Researcher: The target is a phosphotransferase family protein from Actinomycetes, possibly a single domain. The site spans strands, helices and loops, and the binder is a 72-residue minibinder.

Target: MTTYGDPLQDALELDDLALDRWLAEFHARHPLRHPLHGDYYTGNTLARDGGIVAVLDWDEAFVGAPEVELAAAALEWGDDELGPSREFVQAYHEAGGTAGELDEEALAQLIRHKLRREYAYFHRAVRAGVRHDADDLEYHRDRVALFHELRP

Starting binder: GNGPALIPFSFDKALKDTFSVDDDERPKINAIFFDPDSDDGRLRVVIVQTDDDDIETLREIAEEAFEELRKQ

The predicted pose of the binder on its target:
């Protein structure tokens, strides 16, 4: 027994019709689609001399909106903090990325989308019998809290 | 700290320019490599598509391509 809370109950708490409507409207305004990595974070990179030289593990690649992956990557590189996440988005645009500009609302809502989507994945793993230690469970509980904290 | 050299996310432009968007929503990509030694301010990338998953083989392919591109 390592944590409080029931993953099944936490997954239900992330249902959010307002977010669903916001995403539908966002996608209508941002129609660009192209192949994306699908799981872009530091663990899928190789670094040399302080810079990234490769992106690996494209098993989750799919065609989608670059804005969604930008926000997801920004959260990962920002260590779940909005300030560093905004800095990543700025560096991305300076590097010539394809995603459109993200105002504060868009960044927060797309991060909430990522958090909800990843929690659904975690929930499926728990149902399939994957065991998680206390640090993993705390990590996921902290991300549920972040999802609610970022609510507009 | 948080400049373009630290976060070479602009591989999405290479993906957009390289692949046609159609009914096939899962492109076969093994790795994307970046040229760390660009001297003209351009970010050069190599997209590797092969049946081999060995990371050293993928790296060798990319390094040979970058050396060829630098001669141009």

Modeller: All structures and binding outcomes here are predictions, with no measurements behind them. The starting binder has no reliable placement on the target.

Researcher: Does F11→L, in the binder's first helix, damage the interface?

Modeller: Yes, binding likely suffers. Leucine stays hydrophobic but gives up the aromatic ring. Neither design docks convincingly, so contacts cannot explain the decline.

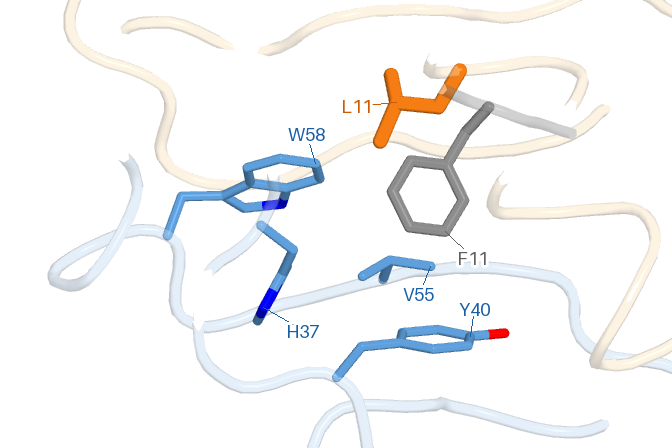
F11→L is shown near target H37, Y40, V55 and W58, with the old side chain gray, the new orange and target residues blue. Throughout, dashed lines are the polar contacts of just the one model drawn; only those that persist from model to model count as bonds in the text.

Researcher: What does L15→Y/R26→K/A31→Y/D37→N do to affinity?

Modeller: It reduces predicted affinity. The first helix and first strand gain bulky rings, one loop keeps its positive charge and another loses a negative one. No settled pose emerges to show why.

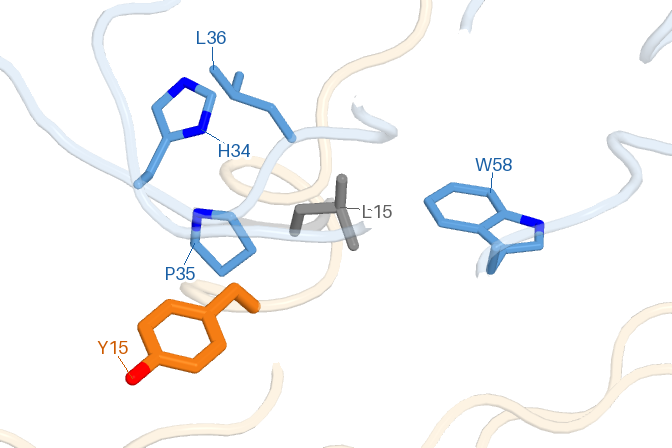
L15→Y is shown with target H34, P35, L36 and W58.

Researcher: How does A5→P/D12→L compare with the running best?

Modeller: It probably underperforms the starting design. Proline restricts the first helix's backbone and leucine removes a charge, but without a dependable pose neither can be blamed.

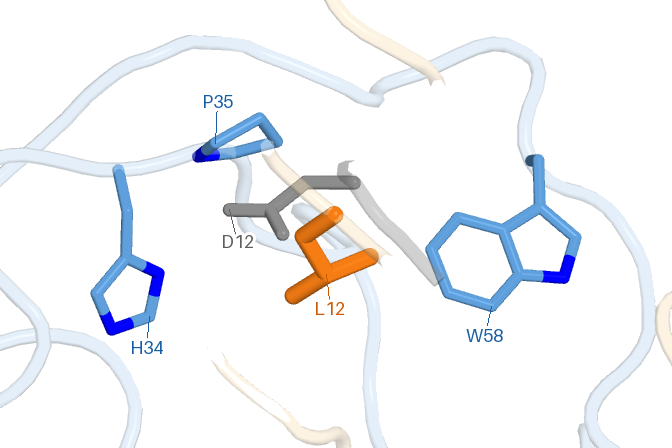
D12→L is shown near target H34, P35 and W58, with the old binder overlaid on the new pose.

Researcher: Does G3→L/I55→H compromise recognition of the target?

Modeller: Yes, predicted recognition suffers. A loop loses flexible glycine and the second helix becomes more polar. Placement stays uncertain, as does the cause.

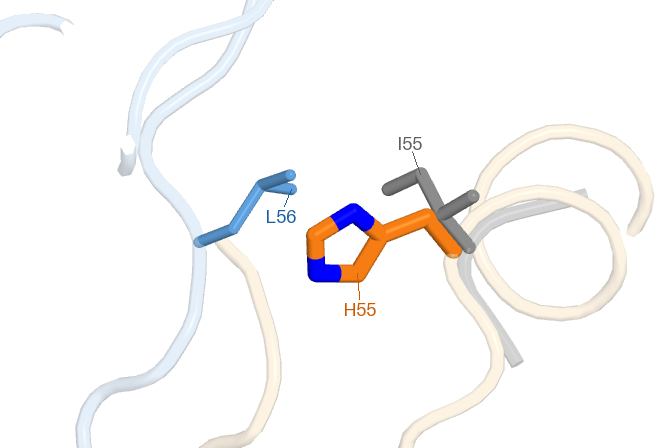
I55→H is shown near target L56, with the old binder overlaid on the new pose.

Researcher: Does the F9→Y/F11→H variant hold the target more tightly?

Modeller: Seemingly not; its predicted grip loosens. Both first-helix rings become more polar, with no trustworthy contacts to interpret. The starting design remains the running best.

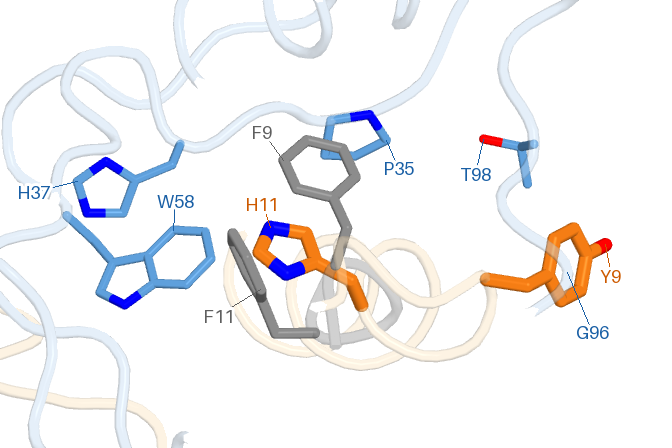
F9→Y/F11→H is shown near target P35, H37, W58, G96 and T98, with the old binder overlaid on the new pose.

Researcher: How would R59→E change engagement with the target?

Modeller: It strengthens predicted engagement and becomes the running best. The binder now has a defined pose, where E59, on its second helix, rests against target L46 and forms a salt bridge with target R48. Reversing the charge plausibly replaces repulsion with attraction.

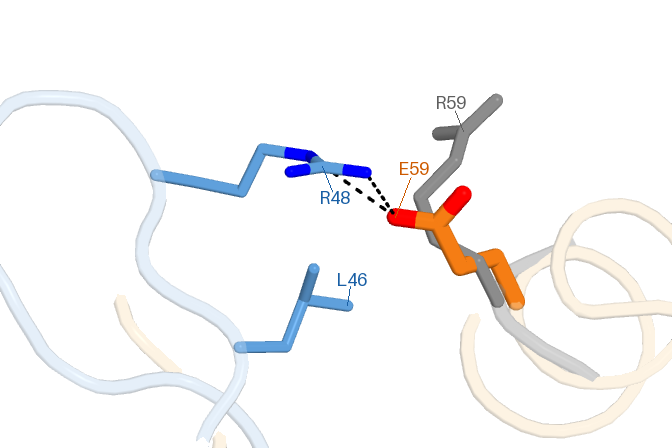
R59→E is shown with target L46 and R48.

Researcher: Does F34→Y harm the interface?

Modeller: Yes, binding likely suffers greatly. In the running best, first-strand F34 makes a backbone hydrogen bond with target V53 and lies against target V53, A54 and V55. With tyrosine, the defined pose disappears, perhaps because this nonpolar patch accommodates a hydroxyl poorly.

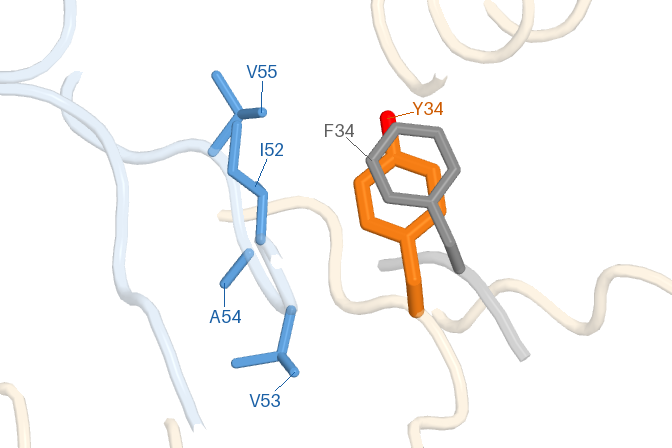
F34→Y is shown with target I52, V53, A54 and V55.

Researcher: What does F34→I do to affinity?

Modeller: It leaves predicted affinity about the same, so F34 stays. Isoleucine keeps the backbone bond but loses the ring's packing. Elsewhere, binder P4 and A5 gain contacts with target Y40, F88 and A91, while binder D12 loses target Y92. These shifts may offset each other, and staying nonpolar here may matter more than having a ring.

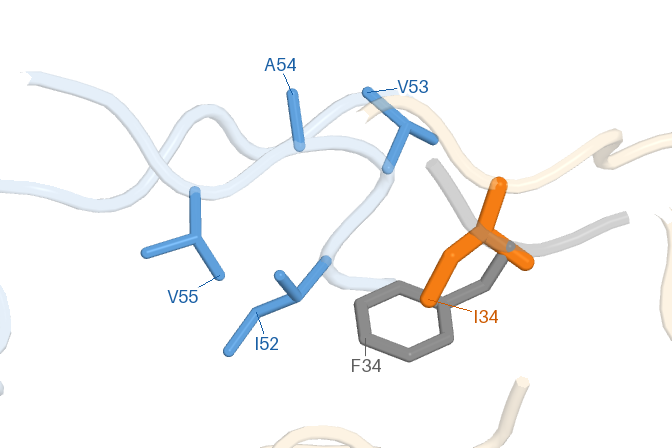
F34→I is shown with target I52, V53, A54 and V55.

Researcher: Evaluate F19→L/R26→F/A31→L/F33→H against the running best.

Modeller: It probably underperforms. Beforehand, the binder's loop residue F19 meets target P35 and its strand residue F33 meets target A54, while R26 and A31 only graze the target. The variant has no clear placement. Losing those phenylalanines may matter, but no substitution is isolated.

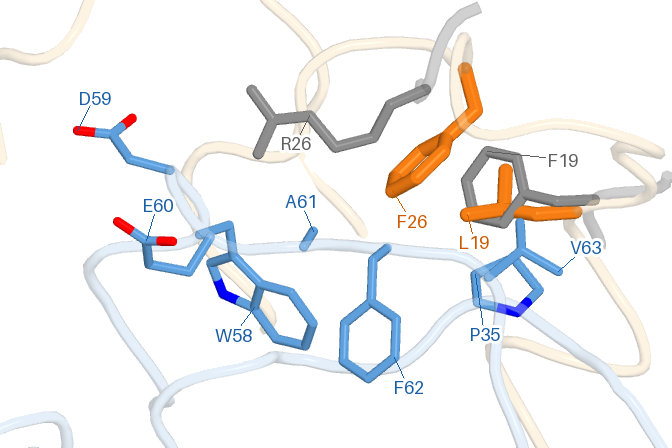
R26→F and F19→L are shown with target residues including P35, W58, A61 and F62.

Researcher: Does L6→V/L15→N/A31→P/F34→R compromise recognition?

Modeller: Yes, severely, according to the prediction. Binder L6 and A31 make only glancing contact beforehand, but L15 sits against target P35 and W58, and F34 against the target strand. The variant no longer docks reliably. Polar replacements could spoil that packing, and proline could distort the binder's strand.

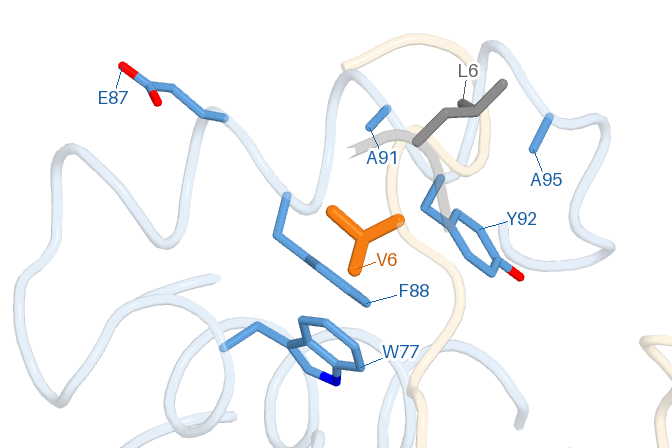
L6→V is shown near target W77, F88, A91, Y92 and A95, with the variant overlaid on the earlier pose.

Researcher: Does the I7→K/S10→G/L15→K/K16→Q variant hold on more tightly?

Modeller: Seemingly not; its modelled grip loosens. In the running best's first helix, I7 contacts target Y40, I52 and F88, L15 contacts target P35 and W58, and K16 contacts target L32 and H34. S10 has no lasting partner. The variant's pose is uncertain, possibly because lysines put charge on hydrophobic surfaces and glycine destabilizes the helix.

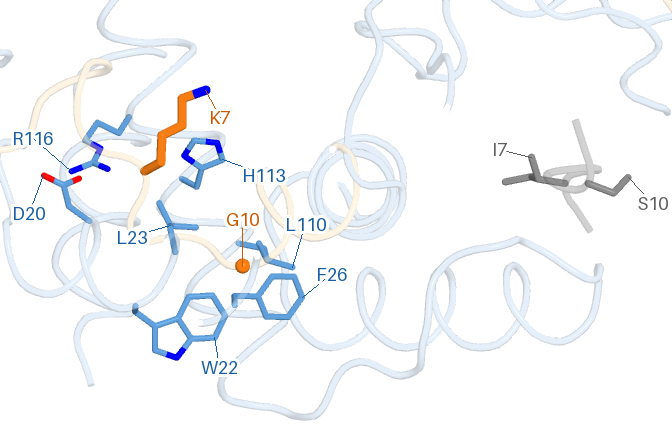
I7→K and S10→G are shown with target residues including W22, L23 and F26, with the variant overlaid on the earlier pose.

Researcher: How would P8→L/F11→Y/K16→R/V21→P change engagement?

Modeller: It greatly strengthens predicted engagement, and all four substitutions carry forward. In the first helix, P8 has no stable contact, whereas L8 nestles against target Y40, L70, F88 and Y92. Y11 keeps phenylalanine's packing with target Y40, V55 and W58, adds target H37 and hydrogen-bonds to target E69. R16 retains target L32 and H34 and adds a hydrogen bond to target T98. Loop residue P21 gives up valine's contacts with target R33 and V63.

Binder P4 and A5 also gain contacts, while D12 loses some. Leucine may both fill a hydrophobic hollow and suit the helix better than proline, though its contribution is not isolated.

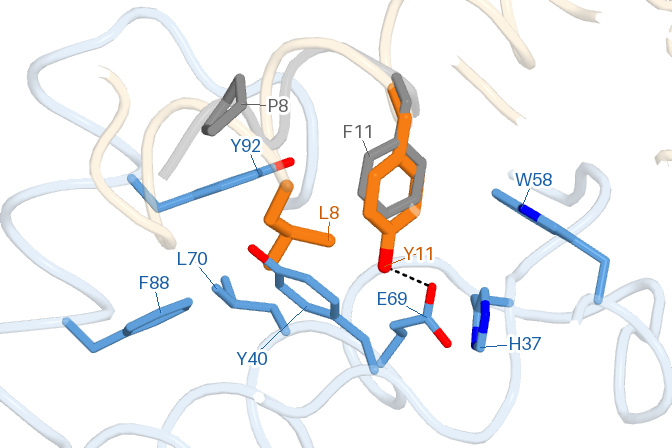
F11→Y and P8→L are shown with target H37, Y40, W58, E69, L70, F88 and Y92.

Researcher: Does I7→V/I29→M damage the interface?

Modeller: Yes, binding likely weakens. Helix position 7 still touches target Y40 and I52, and loop position 29 still touches target W58. The unchanged partners leave this unexplained, though smaller valine or more flexible methionine might fit less snugly.

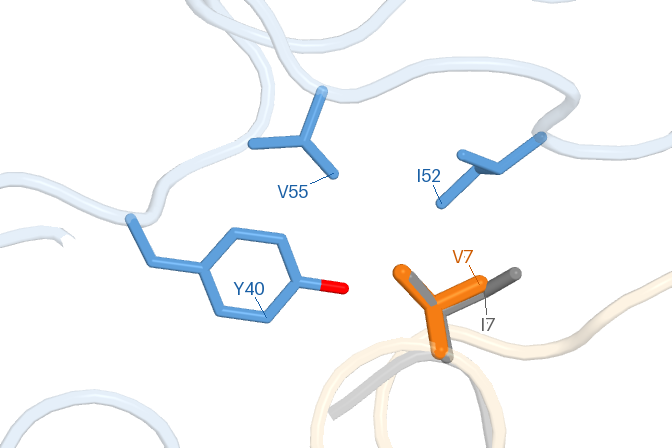
I7→V is shown with target Y40, I52 and V55.

Researcher: What does I32→L do to affinity?

Modeller: It lowers expected affinity. Either strand residue makes a backbone hydrogen bond with target V55 and leans on target W58, and binder P4 even gains contact with target I52. Contacts do not account for the loss; beta-branched isoleucine may simply suit a strand better.

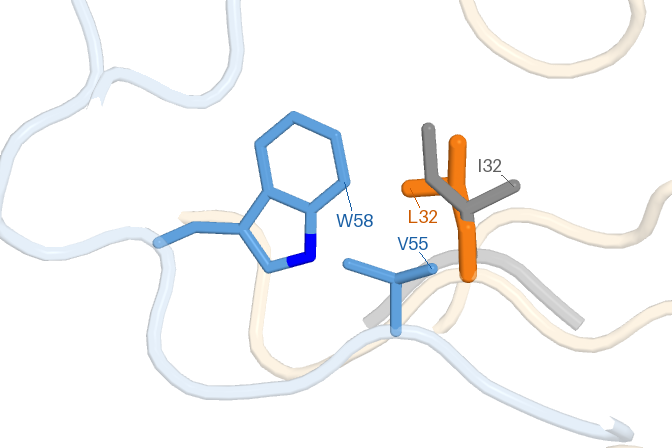
I32→L is shown with target V55 and W58.

Researcher: How does Y11→F compare with the running best?

Modeller: It probably matches it, so Y11 stays. The ring still meets target H37, Y40, V55 and W58. The hydrogen bond to target E69 goes, while binder L8 gains contact with that glutamate. This suggests the hydroxyl is not essential to the earlier large gain.

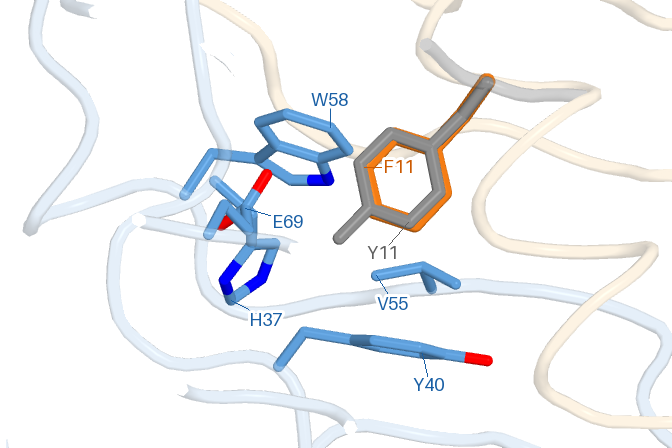
Y11→F is shown with target H37, Y40, V55, W58 and E69.

Researcher: Does N2→F/G41→D compromise recognition?

Modeller: No, predicted recognition improves, and both loop substitutions are kept. N2 hydrogen-bonds to the backbone of target I52, while F2 does so through its own backbone. Position 41 has no persistent target contact either way, and binder E59 loses its packing with target L46. Extended backbone pairing may help, but neither substitution can take sole credit.

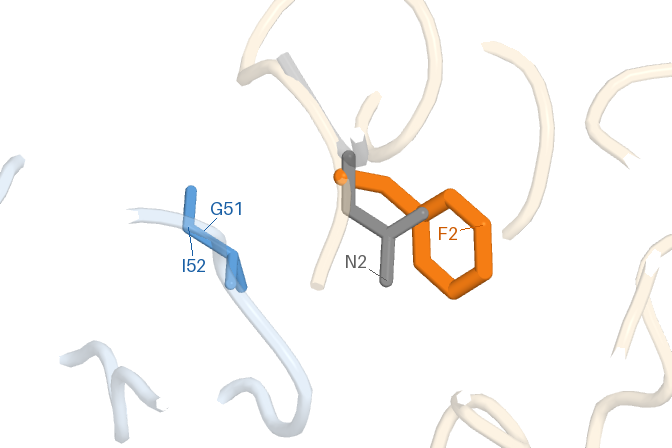
N2→F is shown with target G51 and I52.

Researcher: Which design is best overall?

Modeller: The one carrying N2→F/P8→L/F11→Y/K16→R/V21→P/G41→D/R59→E. It is predicted to bind far better than the start, with a confidently modelled interface.

Final binder: GFGPALILFSYDKALRDTFSPDDDERPKINAIFFDPDSDDDRLRVVIVQTDDDDIETLEEIAEEAFEELRKQ

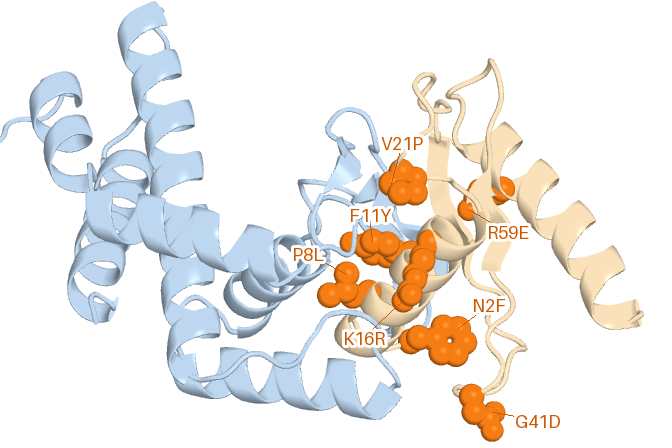
The final complex is shown with the target pale blue, the binder pale orange and side chains differing from the start as orange spheres.

Researcher: What does this target want from a binder?

Modeller: The predictions favor a hydrophobic face on the binder's first helix: isoleucine at 7 against target Y40 and I52, leucine at 8 among target L70, F88 and Y92, phenylalanine or tyrosine at 11, and leucine at 15 beside target P35 and W58. Binder P4, A5 and F9 extend that face.

They also favor backbone pairing from binder positions 2, 32 and 34 to target I52, V55 and V53 respectively, with isoleucine at 32 and phenylalanine or isoleucine at 34. Glutamate at binder position 59 complements target R48.

In the binder, they disfavor tyrosine at 34, leucine at 32, arginine at 59 and, in the starting design, leucine at 11. Lysine at 7 or 15 also looks risky, though that evidence comes only from combined substitutions.